# Mutating a minibinder against a Babesia thioredoxin domain

The target is a thioredoxin domain-containing protein from Babesia, possibly just one domain of it: MVTFGSAVFGGAFRTLLNTQRRYIVKVVKTPEEYEAGLKVKDYALAKFSASWCKPCQKSKVFVEELSDEHPEFHFLEVDVDELPQIADEEGVKSIPMYKIFKHGKVIDIHIGGDKQQLKEVIQKCQPG

The starting design is a 63-residue minibinder: QKKKLVEFLVIYGKGSRVLRLSVEVPEDTPAAGRFKLYHEAAEKEFKKENIPFDEDDYNPYDQ

Backbone model:
Amino acid sequence: MVTFGSAVFGGAFRTLLNTQRRYIVKVVKTPEEYEAGLKVKDYALAKFSASWCKPCQKSKVFVEELSDEHPEFHFLEVDVDELPQIADEEGVKSIPMYKIFKHGKVIDIHIGGDKQQLKEVIQKCQPG
Amino acid sequence: QKKKLVEFLVIYGKGSRVLRLSVEVPEDTPAAGRFKLYHEAAEKEFKKENIPFDEDDYNPYDQ
Repeated sequence: MVTFGSAVFGGAFRTLLNTQRRYIVKVVKTPEEYEAGLKVKDYALAKFSASWCKPCQKSKVFVEELSDEHPEFHFLEVDVDELPQIADEEGVKSIPMYKIFKHGKVIDIHIGGDKQQLKEVIQKCQPG
Repeated sequence: QKKKLVEFLVIYGKGSRVLRLSVEVPEDTPAAGRFKLYHEAAEKEFKKENIPFDEDDYNPYDQ
């Protein structure tokens, strides 16, 4: 049996992987979903963004790739125009802003659109 | 409708450069609503001054 290298081992397998990637980042709709999302896994990453924010939109694919590479994190997205009370409570002063949680408590913050710096912040939260 | 002049910072150049800008904001604008005005003002200033920047590397910051 010959597998396609770029298709990586067949259509059914690819379809399942693509579906998983599409649903890895949870778009938060209510304050209750936000609070619950912080505790779904041992780690959570919350991205604060807005639809008009160009650097926020440009990082979307990169953040989805990070969520695929770091299954120990529950990835959340919060639109600051839709949920301004959460943005206020979290002290959001700039977007895009990322907060990293362990067991529901903030352990690190990253501000801005620099993709490599965000990757380094996430990597520092893990052993090795 | 009353407006106030709000000062904010734009951090860019991988954190090495800072601009201090001001924008008029309606007084009843919540903090999150100010971010759009900050981003618009920063983009206008960068274009006006021909400041090269990486779109992924500028951060208007509410003080």

The site centers on the target's W52, which sits in a loop just ahead of a helix carrying K54, P55 and K58. Nearby are V80, P84, I111 and a loop running through K93, S94 and I95. The binder lays its first helix across W52, while a loop near its C-terminus reaches from the target's K58 to K93.

All structures and binding effects here are computed rather than measured, so they may be mistaken. Each mutant is compared with the baseline, the best design up to that point.

## P60L

The binder's P60 sits in the C-terminal loop, where its backbone hydrogen bonds to the target's S94. Swapping it for leucine is predicted to be deleterious. The mutant has no reliable binding pose, and the baseline stays. Leucine could make the same backbone bond, so proline's contribution may be its ring, which restricts how the loop bends.

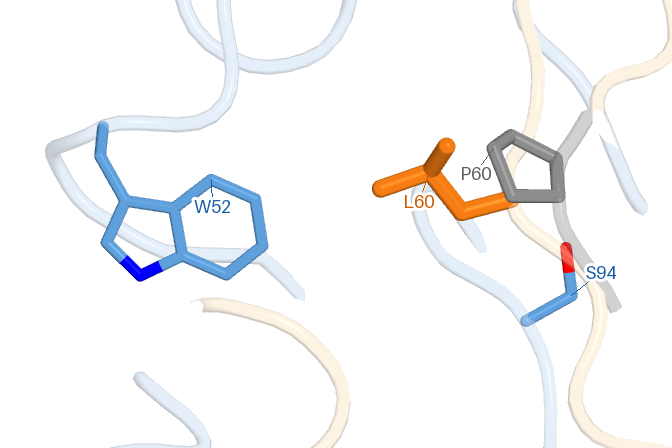
P60L beside the target's W52 and S94, with the old side chain in gray, the new one in orange and target residues in blue. Throughout, dashed lines are the polar contacts of just the one model drawn; only those that persist from model to model count as bonds in the text.

## F35N

F35, on the binder's first helix, packs against the target's W52, V80, V92, K93 and I95. Asparagine here is predicted to be deleterious, and no convincing complex forms. A small amide is probably a poor partner for this largely nonpolar patch, since it would give up hydrogen bonds to water for little in return.

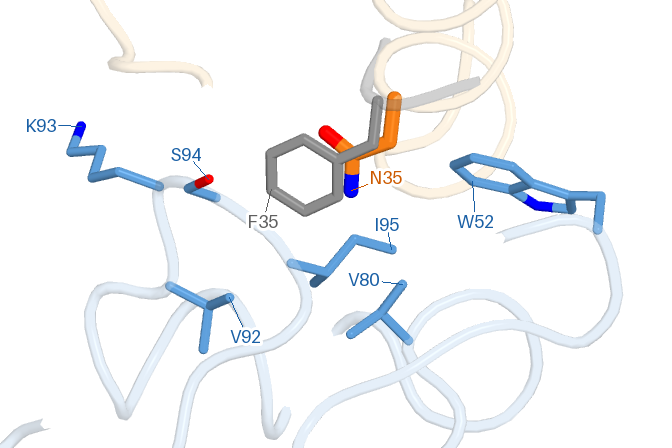
F35N, overlaid on the baseline pose, with the target's W52, V80 and V92 through I95.

## F35L

The same phenylalanine, lying among the target's W52, V80, V92, K93 and I95, now becomes leucine. This mutation is predicted to be beneficial, and it becomes the baseline.

L35 touches only W52 and K93. Elsewhere, the binder's Y58 gains contact with the target's P55, while D56 loses its salt bridge to K58 and Y61 comes off K93. Leucine keeps the position hydrophobic with less bulk, which may let the rest of the binder settle more comfortably.

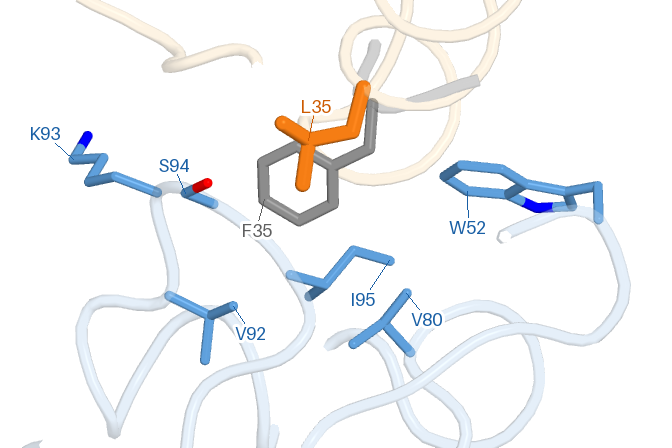
F35L with the target's W52, V80 and V92 through I95.

## L35A

Alanine trims the binder's L35, which rests on the target's W52 and K93, to a methyl group. The predicted effect is deleterious. A35 makes no lasting contact, and the binder adopts a different pose. The position apparently needs enough length to reach the target and hold the helix in place.

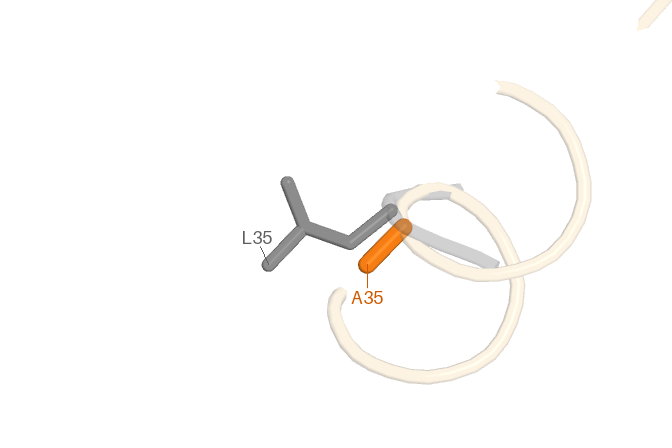
L35A, with the baseline binder overlaid on the mutant's pose and no target residue near enough to draw.

## D62Q

The binder's D62 packs against the target's K93 and forms a backbone-to-backbone hydrogen bond with it. Changing it to glutamine is predicted to be deleterious.

Q62 keeps both interactions. The binder's E55 picks up contact with K54, and L35 loses K93. These shifts don't clearly explain the result. Losing a negative charge near a lysine could matter, although D62 has no modelled salt bridge.

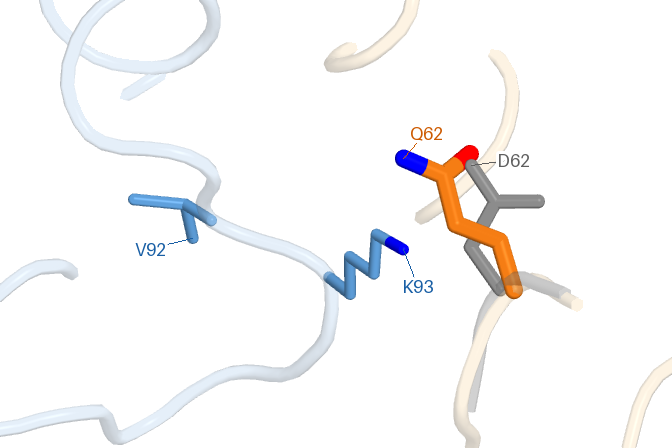
D62Q next to the target's V92 and K93.

## E43K

E43, farther along the binder's first helix, packs on the target's K54 and forms a salt bridge with it. Reversing its charge is predicted to be strongly deleterious, leaving no dependable pose. The likely cause is electrostatic: an attractive pair is replaced by two lysines facing each other.

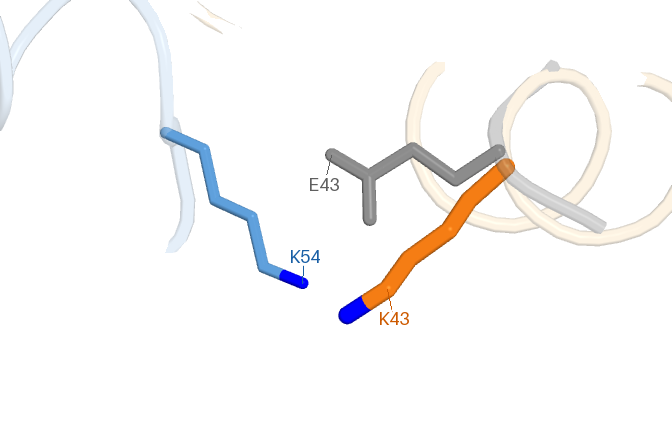
E43K, overlaid on the baseline pose, with the target's K54.

## P60L on the F35L baseline

The binder's P60 still hydrogen bonds through its backbone to the target's S94, and leucine is now tried with L35 in place. The mutation is predicted to be strongly deleterious. Again the binder finds no reliable pose, which suggests that the change in the helix has not relieved the loop's need for proline.

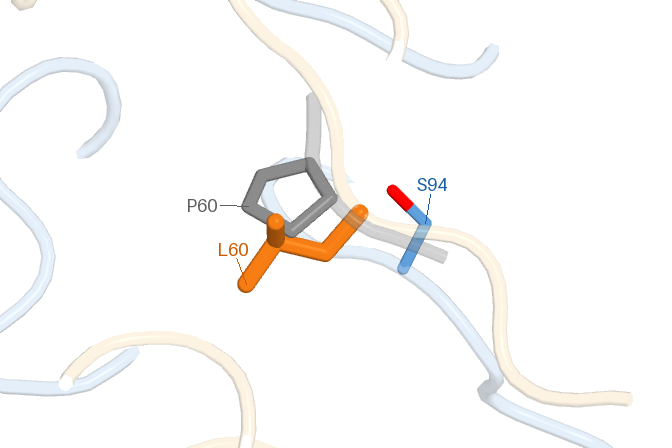
P60L beside the target's S94.

## H39L

The binder's H39 lies a helical turn beyond L35 and contacts the target's W52, C53 and P55. Leucine at this position is predicted to be highly deleterious, with no credible complex. Histidine's flat, polar ring may fit against the tryptophan and proline in a way that a branched aliphatic side chain cannot. A residue that suits one turn of a helix need not suit the next.

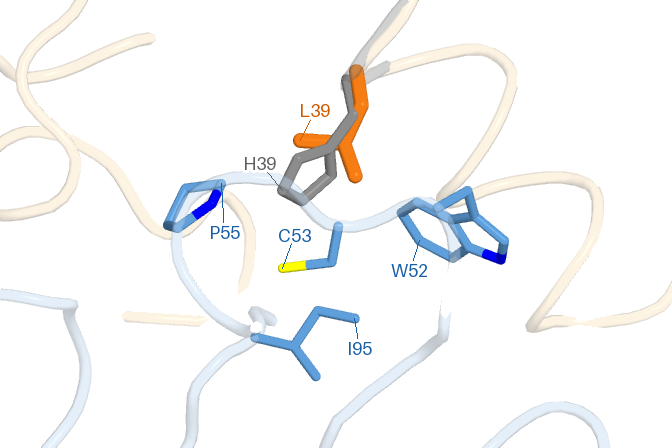
H39L, overlaid on the baseline pose, with the target's W52, C53, P55 and I95.

## L35W

Tryptophan puts a large ring system in place of the binder's L35, which touches the target's W52 and K93. It is predicted to be deleterious.

W35 reaches V80, V92, K93 and I95 but no longer packs on W52. Its bulk may force a less favorable fit around that residue. As with phenylalanine, touching more of the target does not make a better design.

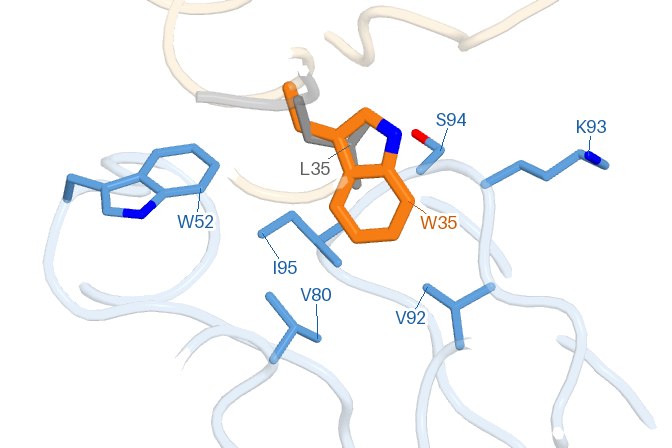
L35W with the target's W52, V80 and V92 through I95.

## P60F

Phenylalanine now replaces the binder's P60, the backbone partner of the target's S94. The prediction is strongly deleterious, and no pose can be trusted. An aromatic side chain and an aliphatic one have both fallen short here, consistent with a loop that depends on proline's compact, constrained shape.

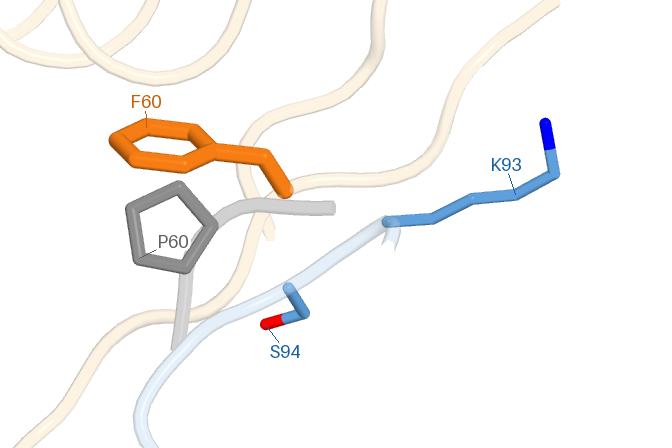
P60F near the target's K93 and S94.

## Y58R

The binder's Y58, in the C-terminal loop, has packed on the target's P55 since F35L was adopted. Arginine is predicted to be strongly deleterious and gives no well-defined binding mode. Aromatic rings pack well against proline, and this mutation plausibly gives that up while bringing positive charge toward the target's K54.

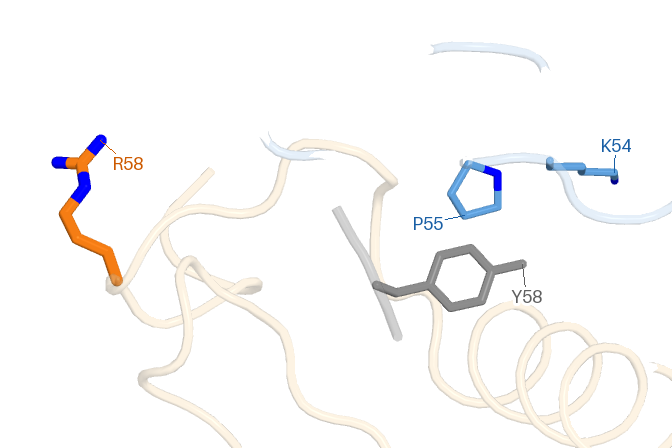
Y58R, overlaid on the baseline pose, with the target's K54 and P55.

## L35Q

Glutamine is close to leucine in size but would present an amide to the target's W52 and K93, where the binder's L35 now packs. This swap is predicted to be highly deleterious, and the mutant lacks a convincing pose. Together with the other substitutions at 35, it points to a need for both moderate size and nonpolar character.

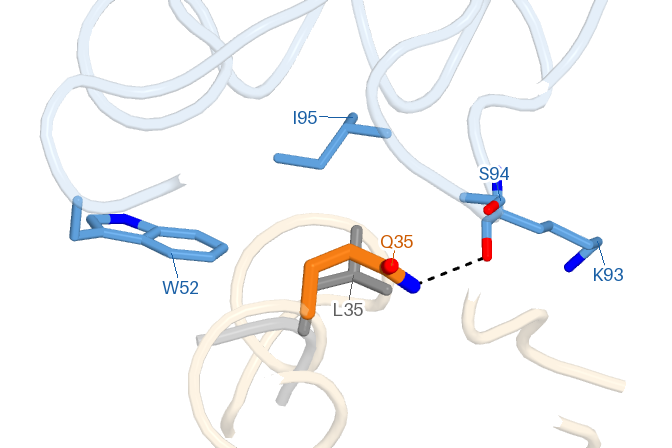
L35Q with the target's W52, K93, S94 and I95.

## D62W

The binder's D62, which meets the target's K93 through packing and a backbone hydrogen bond, becomes tryptophan. The effect is predicted to be strongly deleterious, with no reliable complex. Like glutamine, tryptophan removes the negative charge, and its much larger side chain may also disturb the backbone pairing.

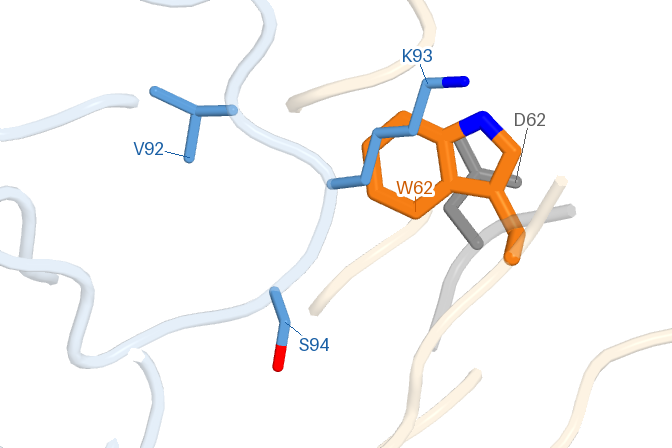
D62W next to the target's V92, K93 and S94.

## P30T

P30 lies in the binder loop leading into the first helix and has no persistent contact with the target. Threonine here is predicted to be beneficial, so the baseline becomes P30T/F35L.

T30 doesn't touch the target either, but the binder's distant N59 gains a hydrogen bond to the target's S94. The benefit is presumably indirect, perhaps a small change in how the helix begins. The contacts don't reveal the mechanism.

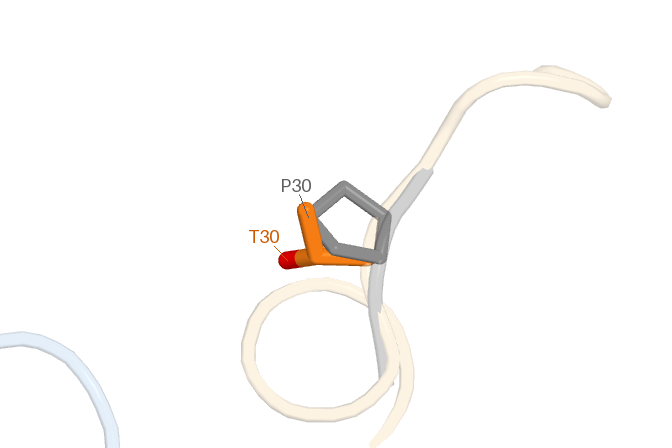
P30T, with no target residue near enough to draw.

## P60L on the P30T/F35L baseline

With the binder's N59 now bonded to the target's S94, leucine again replaces P60, whose backbone bonds to the same serine. The mutation is predicted to be strongly deleterious, and no trustworthy pose emerges. The neighboring hydrogen bond seems unable to make up for losing the proline.

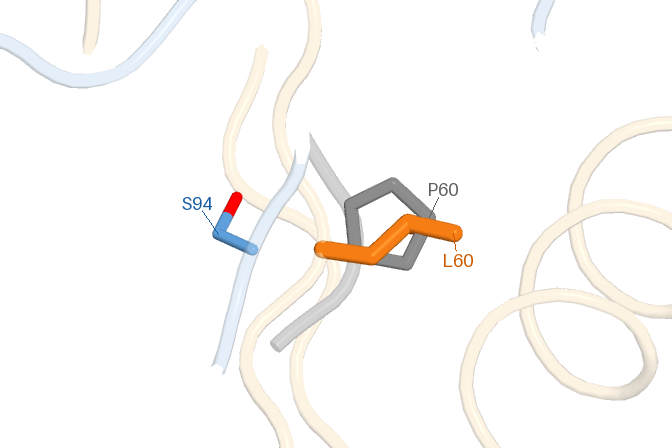
P60L with the target's S94.

## A32N

A32, near the start of the binder's first helix, packs on the target's V80. Asparagine is predicted to be strongly beneficial and joins P30T and F35L in the baseline.

N32 keeps the packing and adds a hydrogen bond to the backbone of V80. Elsewhere, the binder's H39 picks up contact with P55 again and D57 hydrogen bonds to the backbone of G113, while D62 stops packing on K93. The amide probably helps secure this end of the helix. Unlike at position 35, asparagine here finds a polar partner.

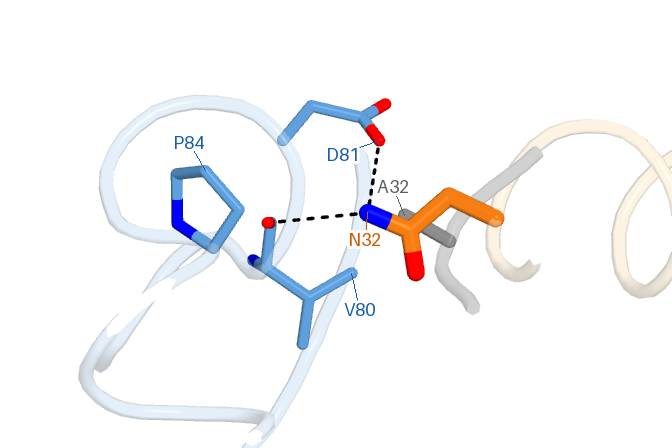
A32N with the target's V80, D81 and P84.

## N59Q

The binder's N59 hydrogen bonds to the target's S94 and to the backbone of I95 and P96, and it packs on I111. Lengthening it by one methylene is predicted to be strongly deleterious.

Q59 keeps those interactions and adds packing on S94 and G112, and the binder's D62 returns to packing on K93. However, the binder's K14 loses its packing on D114 and its backbone hydrogen bond to Q117, and H39 loses P55. The longer side chain may preserve its own bonds only by shifting the binder at the expense of others.

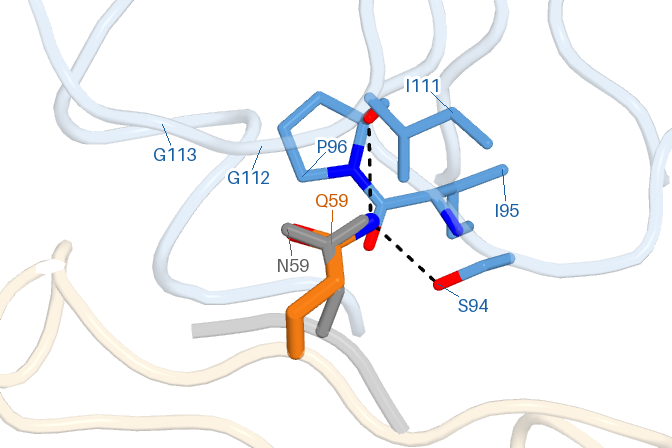
N59Q with the target's S94, I95, P96, I111, G112 and G113.

## The best design: P30T/A32N/F35L

The best design carries these three mutations and is predicted to be a large improvement on the start, with a confidently modelled interface: QKKKLVEFLVIYGKGSRVLRLSVEVPEDTTANGRLKLYHEAAEKEFKKENIPFDEDDYNPYDQ

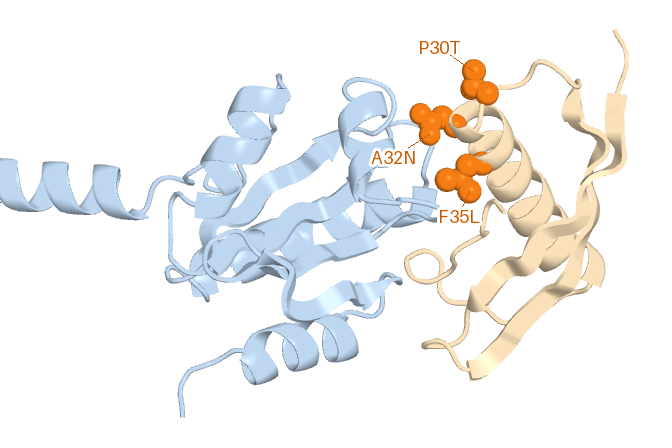
The whole final complex, with the target in pale blue, the binder in pale orange and the side chains that differ from the start as orange spheres.

## What this target wants

Along the binder's first helix, the predictions favor a medium-sized hydrophobic residue at 35 to meet the target's W52 and K93. Leucine does best, ahead of larger aromatics, alanine and amides. They also favor asparagine at 32 for the backbone of V80, histidine at 39 against W52, C53 and P55, and glutamate at 43 opposite K54. Just ahead of the helix, threonine is preferred to proline at 30 despite making no contact.

In the binder's C-terminal loop, the predictions favor tyrosine at 58 against P55, the short amide of N59 for S94 through P96, proline at 60 beside S94, and aspartate at 62 beside K93. The binder's K14 and E55 form modelled salt bridges to D114 and K58, and K36, D56, D57 and Y61 add further contacts, but none of these is tested by mutation.

The changes to avoid, by these predictions, are positive charge at 43 or 58, leucine at 39, bulky hydrophobics in place of P60, and longer side chains at 59 or 62. Extra contacts at one residue are a poor guide when they cost the binder its fit elsewhere.